Mutating a nanobody against an elongation factor EFG domain-containing protein

The target is an elongation factor EFG domain-containing protein from a Candidatus Lokiarchaeota archaeon, possibly just one domain of it: MILICIEFSPFGEMVEIDAQLVLLEPIYQTTIQIPPELIKKALNLLAKYQLKVNKVFQDNEYQTLIDFFMPVRYAMDFTEDIRNKTSGRAFWQNIFHSFQPVPSDIMDTIISDIRFRKGLSW

The starting nanobody, numbered sequentially rather than by an antibody scheme, is: QVQLQESGGGLVQAGGSLRLSCAASGNIDDFKLLGWYRQAPGKEREFVAGIRGGGTRYADSVKGRFTISRDNAKNTVYLQMNSLKPEDTAVYYCAAGVSRYYFNYWGQGTQVTVSS

Predicted starting complex, target first:
Amino acid sequence: MILICIEFSPFGEMVEIDAQLVLLEPIYQTTIQIPPELIKKALNLLAKYQLKVNKVFQDNEYQTLIDFFMPVRYAMDFTEDIRNKTSGRAFWQNIFHSFQPVPSDIMDTIISDIRFRKGLSW
Amino acid sequence: QVQLQESGGGLVQAGGSLRLSCAASGNIDDFKLLGWYRQAPGKEREFVAGIRGGGTRYADSVKGRFTISRDNAKNTVYLQMNSLKPEDTAVYYCAAGVSRYYFNYWGQGTQVTVSS
Repeated sequence: MILICIEFSPFGEMVEIDAQLVLLEPIYQTTIQIPPELIKKALNLLAKYQLKVNKVFQDNEYQTLIDFFMPVRYAMDFTEDIRNKTSGRAFWQNIFHSFQPVPSDIMDTIISDIRFRKGLSW
Repeated sequence: QVQLQESGGGLVQAGGSLRLSCAASGNIDDFKLLGWYRQAPGKEREFVAGIRGGGTRYADSVKGRFTISRDNAKNTVYLQMNSLKPEDTAVYYCAAGVSRYYFNYWGQGTQVTVSS
């Protein structure tokens, strides 16, 4: 995660430096390859993860490709879910794309999520 | 697309009880995480209670007083709040996550006010 400090000056000859902490997270560009008859299942799963589709196209009569951006934090759970929803007939490729600011609603849960993931309190 | 709607908030005297409900428009069996957060004025939103799999977890400040539960048939998550204190006054948010690690659906919040 990368911290970005934003400096601003109120105006005039004095520059007042205000540091703003912004958490960044890595983003994959993900491509899913599935049989065309399973496209609705894949799009429904993307919608549940609130992921926006970049592109959908039929590569051939046997394969449809879905391209989208996905935060790395979802990758393990999403991969397991798409495999289950498609009965193992999905293939996928993740390529690092960028760092993007963590959504504000997620920032509030980061500490609690660390505790859940470790499972020490469950 | 899933929507979460809280209900059951209100004004209650210290020592009293309230039960919050969170109705989901989708199937709550699809969520790996369910939980409640709260935000008092001027403070950061804080974790209150959560369910992951068969386990529950509580913030230290509410342990023993609050109970989180779910009713899959009613598609609803509950927060039973007993022995309420003025410091429990906050807007309470229902949350759900399709991932084991992150909440990605949030309700609009319901106000709970505990008077002395």

All structures here are computer models, and every effect on binding is predicted from them rather than measured.

In the Arg57Lys/Arg100Ser mutant, the predicted interaction with the target is greatly weakened. In the parent, here the starting design, CDR2 Arg57 rests against target Phe116, Ser121 and Trp122, while CDR3 Arg100 holds target Asp77 by a salt bridge and a backbone hydrogen bond. Serine cannot form that bridge, but the mutant has no reliable pose, and either mutation could be responsible.

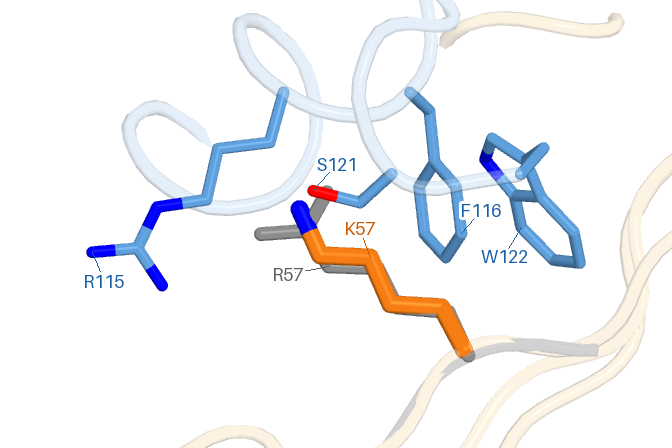
Arg57Lys, overlaid on the parent's pose near target Phe116, Ser121 and Trp122, with the old side chain gray, the new one orange and target residues blue. The close-ups each come from a single predicted structure, whose polar contacts are dashed; the text follows the consensus of the predictions, so the two can differ.

Predicted binding improves after Lys32Arg in CDR1. Lysine pairs only with target Asp81, whereas arginine bridges to Asp77, Glu80 and Asp81 and hydrogen-bonds to Tyr49. Its broad guanidinium group seems to suit this acidic helix face, outweighing a lost hydrogen bond from binder Ser99 to target Asp77. This mutant becomes the parent.

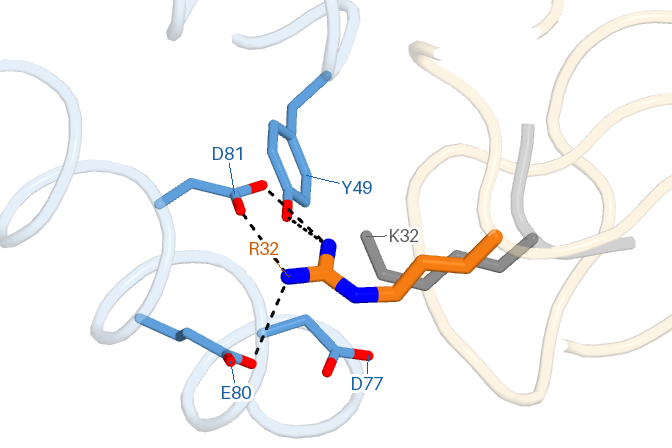
Lys32Arg with target Tyr49, Asp77, Glu80 and Asp81.

Carrying Ser99Thr in CDR3, the nanobody is expected to bind more weakly than the parent. Both side chains lie against target Tyr74 and Asp77, so the contacts do not explain why the extra methyl group is costly. Serine stays.

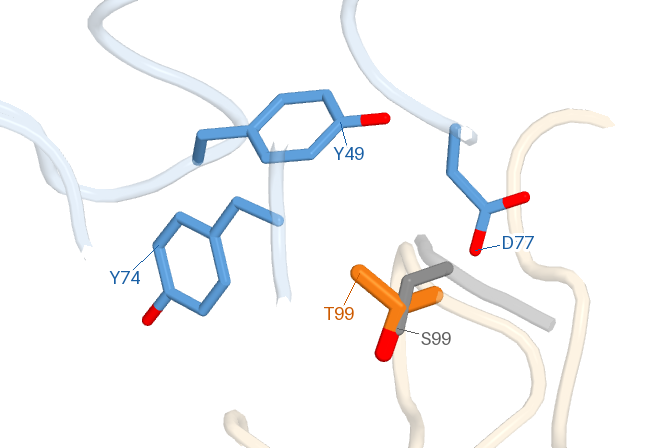
Ser99Thr with target Tyr49, Tyr74 and Asp77.

With Val98Met in CDR3, the modelled target is engaged far worse than by the parent. Valine sits against target Lys48 and Tyr49. Methionine is longer and more flexible, but no dependable pose emerges to show what it does there, and the parent is kept.

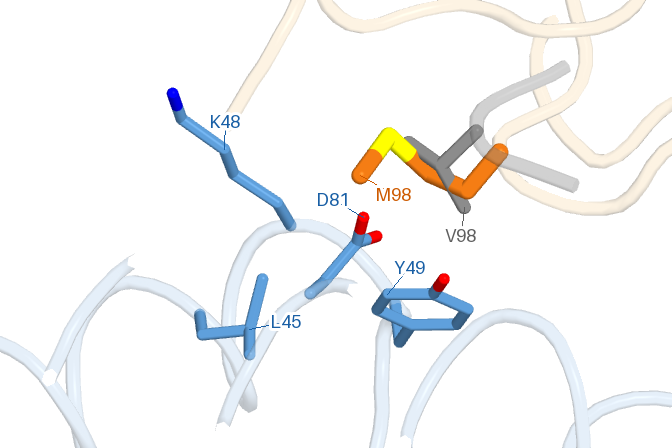
Val98Met with target Leu45, Lys48, Tyr49 and Asp81.

The Asp30His/Asn104Gly mutant has a much weaker computed interaction. In the parent, CDR1 Asp30 forms a salt bridge with target Lys48, and CDR3 Asn104 hydrogen-bonds to target Gln50 and the Lys48 backbone. Losing a negative charge and a side-chain amide together may unseat this region, although the uncertain pose prevents a check. Neither mutation is kept.

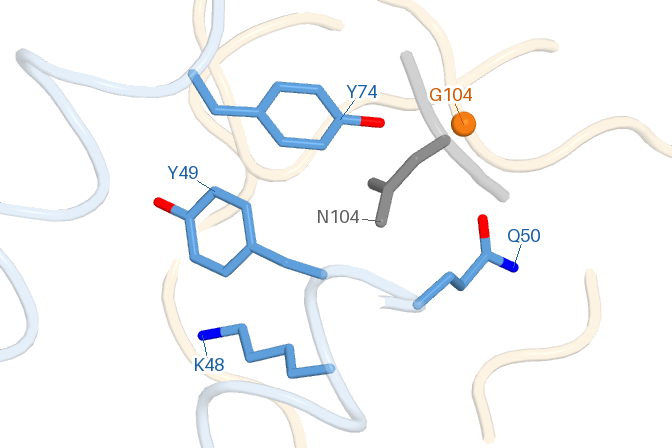
Asn104Gly with target Lys48, Tyr49, Gln50 and Tyr74.

After Tyr102Leu in CDR3, predicted binding is reduced. Leucine keeps tyrosine's contacts with target Arg73 and Ile110 and adds Ile106. Elsewhere, binder Ser99 regains its hydrogen bond to target Asp77, while binder Asn104 loses one to target Gln50. Touching more residues is no guarantee of improvement, and tyrosine, which stays, may simply fit better beside the arginine.

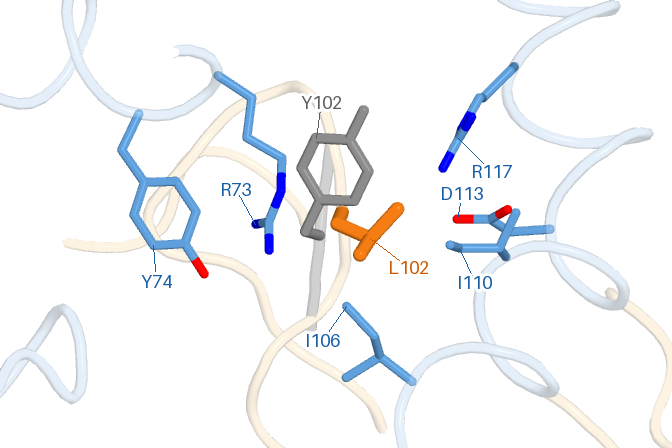
Tyr102Leu with target Arg73, Tyr74, Ile106, Ile110, Asp113 and Arg117.

Carrying Ser99Thr/Tyr101Lys, both in CDR3, the nanobody is predicted to be a stronger binder and becomes the parent. Thr99 adds target Tyr49 to its contacts with Tyr74 and Asp77. Tyr101 had no persistent partner, and Lys101 only grazes target Trp122. Since Ser99Thr alone was unfavorable, the gain presumably comes from the lysine or the combination, though these contacts say little about how.

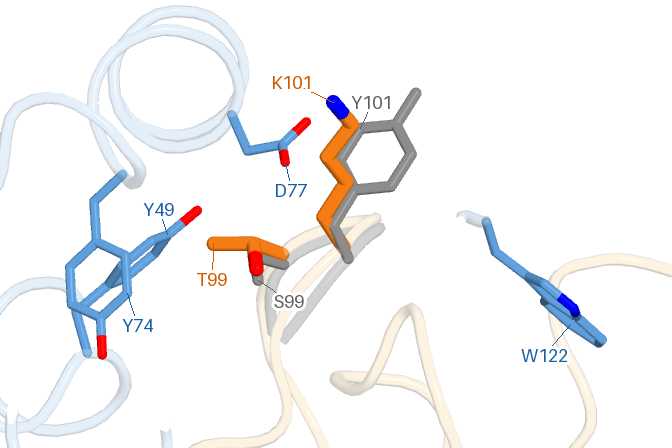
Ser99Thr/Tyr101Lys with target Tyr49, Tyr74, Asp77 and Trp122.

With Val98Met made on this new parent, modelled engagement is better. Valine here touches only target Tyr49, while methionine also reaches Lys48. Binder Asn104 gains a hydrogen bond to the target's Lys48 backbone, though binder Thr99 leaves Tyr49. The same mutation was very damaging beside Ser99 and Tyr101, so its value appears to depend on the rest of the loop. This mutant becomes the parent.

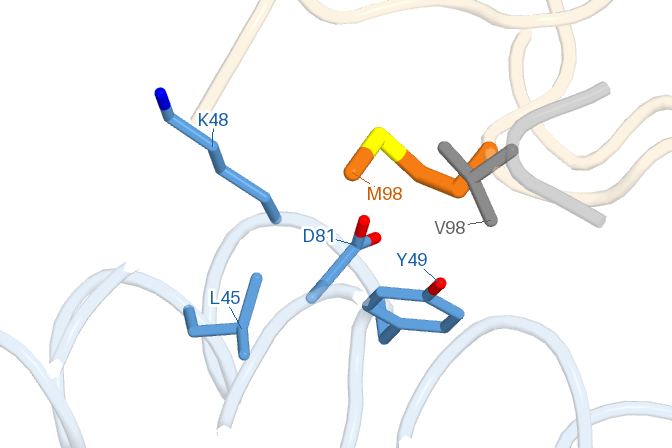
Val98Met with target Leu45, Lys48, Tyr49 and Asp81.

In the Ile51Thr mutant, the predicted interaction is essentially preserved. Either residue at this CDR2 position merely brushes target Trp122, which probably explains why a polar replacement matters so little. The parent is unchanged.

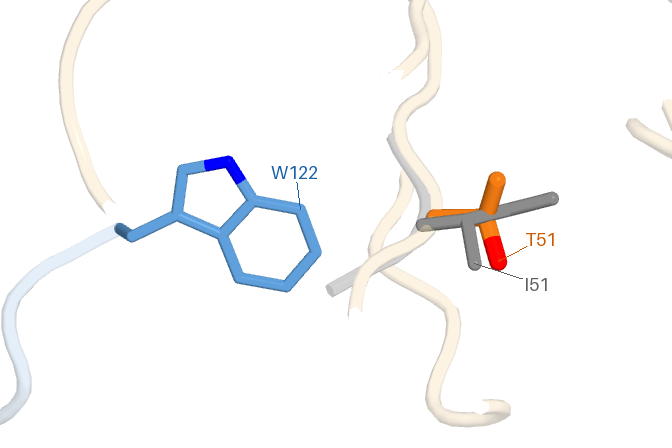
Ile51Thr with target Trp122.

Computed binding falls after Met98Val/Lys101Arg, so the parent stands. Valine still touches target Lys48 and Tyr49. Lys101, which in the current parent forms a salt bridge with target Asp113, gives way to an arginine lying near the like-charged target Arg117. Binder Asn104 loses its bond to the Lys48 backbone, while binder Gln1 gains one to target Gln50. Repulsion may contribute, but so may the loss of methionine.

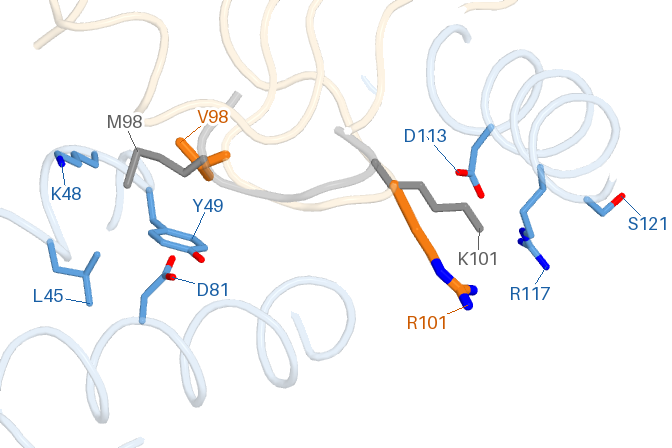
Met98Val/Lys101Arg with target Leu45, Lys48, Tyr49, Asp81, Asp113, Arg117 and Ser121.

Carrying Gly50Phe/Tyr105Phe, the nanobody is expected to bind less strongly. In CDR2, Phe50 reaches target Phe116, where glycine only skimmed Trp122, but binder Leu33, Phe47 and Arg57 all lose contact with that tryptophan. In CDR3, Phe105 still lies against target Lys48 and Gln50 but lacks tyrosine's hydrogen bond to the Lys48 backbone. Either loss could matter, and both mutations are dropped.

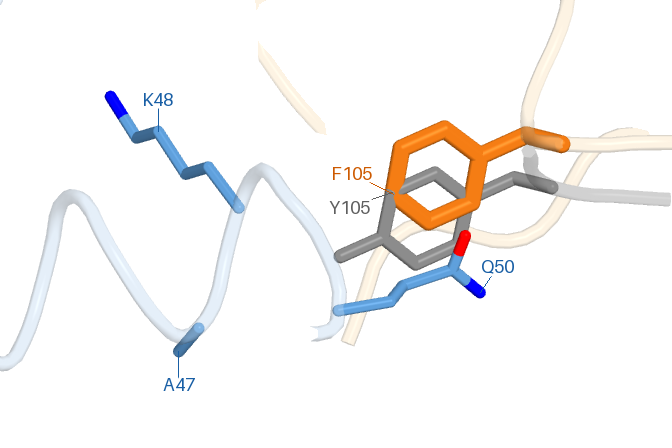
Tyr105Phe with target Ala47, Lys48 and Gln50.

With Arg57Tyr/Thr99Gly in place, predicted engagement is far worse than the parent's. Tyr57 finds no lasting partner, whereas arginine lay against target Trp122, and binder Leu33 and Arg52 also leave that ring. Gly99 gives up threonine's packing against target Tyr74 and hardly meets Asp77. Separate patches loosen at once, so the cost cannot be divided between the mutations, and neither is kept.

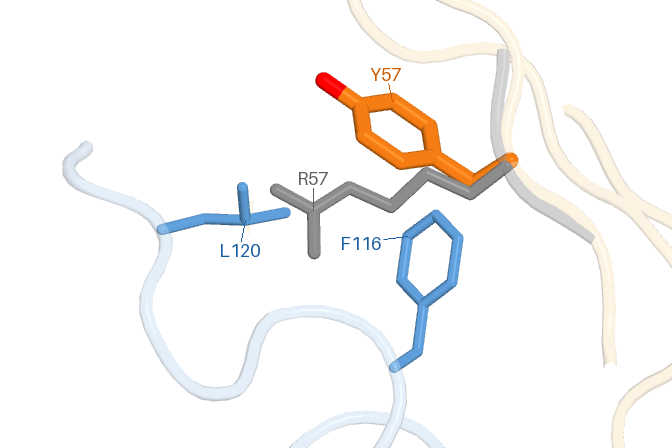
Arg57Tyr, with the parent overlaid on the mutant's pose, near target Phe116 and Leu120.

The modelled interaction is weakened in the Tyr105Leu mutant. Leucine loses tyrosine's packing and hydrogen bond at target Lys48 and scarcely reaches Gln50. Hydrogen bonds from binder Arg32 to target Tyr49 and from the binder's Asn104 backbone to target Gln50 also disappear. Tyrosine's ring and hydroxyl together seem to steady this edge, and it stays.

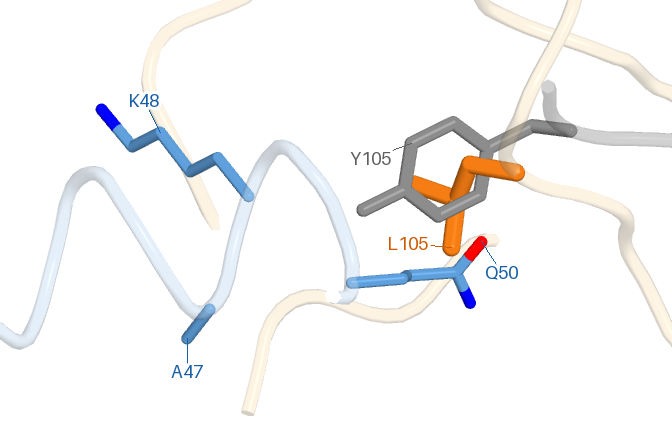
Tyr105Leu with target Ala47, Lys48 and Gln50.

Predicted binding is reduced after Arg52Asn/Tyr102Phe. In CDR2, Asn52 still touches target Trp122, as arginine did. Phe102 retains target Arg73 but loses tyrosine's contacts with Ile106 and Thr109. That smaller footprint is a plausible cause, although the asparagine may share the cost. The parent is retained.

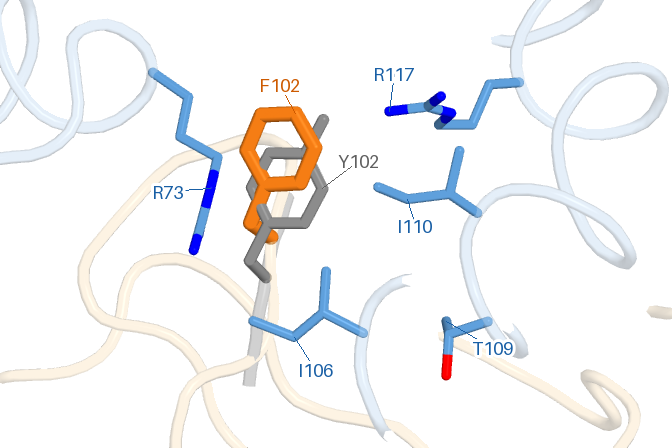
Tyr102Phe with target Arg73, Ile106, Thr109, Ile110 and Arg117.

Carrying Arg52Tyr, the nanobody is predicted to be a much weaker binder, and no trustworthy pose is found. The parent's arginine packs against target Trp122, where its positive charge could interact favorably with the ring. A rigid tyrosine may not fit in its place, and arginine stays.

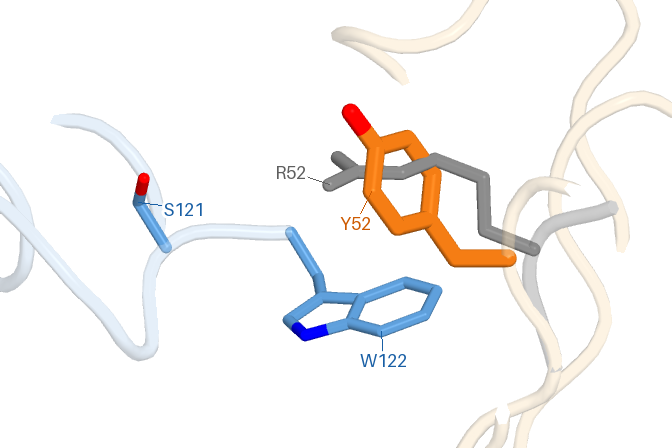
Arg52Tyr, overlaid on the parent's pose near target Ser121 and Trp122.

With Arg32Lys/Arg100Asp, computed engagement is far worse, again without a credible pose. In the parent, both arginines bridge to target Asp77 and Glu80, and Arg32 also reaches Asp81 and Tyr49. The mutant undoes an earlier gain and puts a negative charge where the acidic patch would be expected to repel it. Both may contribute, and neither mutation is kept.

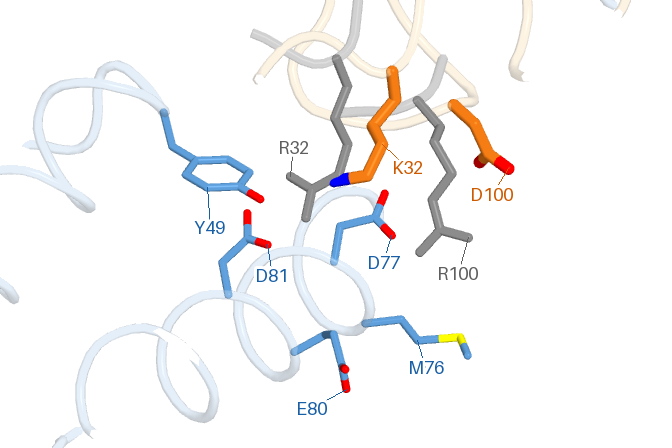
Arg32Lys/Arg100Asp with target Tyr49, Met76, Asp77, Glu80 and Asp81.

The best design overall carries Lys32Arg/Val98Met/Ser99Thr/Tyr101Lys. It is predicted to bind far better than the starting nanobody, with moderate confidence in the modelled interface. Its sequence is: QVQLQESGGGLVQAGGSLRLSCAASGNIDDFRLLGWYRQAPGKEREFVAGIRGGGTRYADSVKGRFTISRDNAKNTVYLQMNSLKPEDTAVYYCAAGMTRKYFNYWGQGTQVTVSS

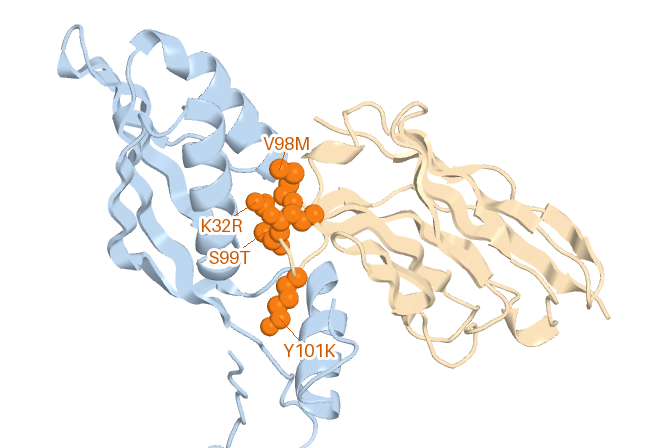
The final complex, with the target pale blue, the nanobody pale orange and the mutated side chains as orange spheres.

The predictions favor positive charge facing the target's Asp77, Glu80 and Asp81, supplied by arginines at binder positions 32 and 100. Around target Lys48, Tyr49 and Gln50, they favor binder Tyr105 for packing and hydrogen bonding, and Met98 provided that Thr99 and Lys101 accompany it. Binder Asp30 and Asn104 add a salt bridge and hydrogen bonds there, though they were only tested together. Binder Tyr102 suits the surface by target Arg73, and Lys101 pairs with target Asp113. Target Trp122 is enclosed by binder Leu33, Phe47, Arg52, Arg57 and Phe103, while binder position 51 tolerates threonine.

The predictions argue against leucine at binder positions 102 and 105 and tyrosine at 52. Less certainly, because the evidence comes from double mutants, they discourage removing the positive charge at 100, arginine at 101, glycine at 99 or 104, phenylalanine at 50, 102 or 105, and replacing Arg57.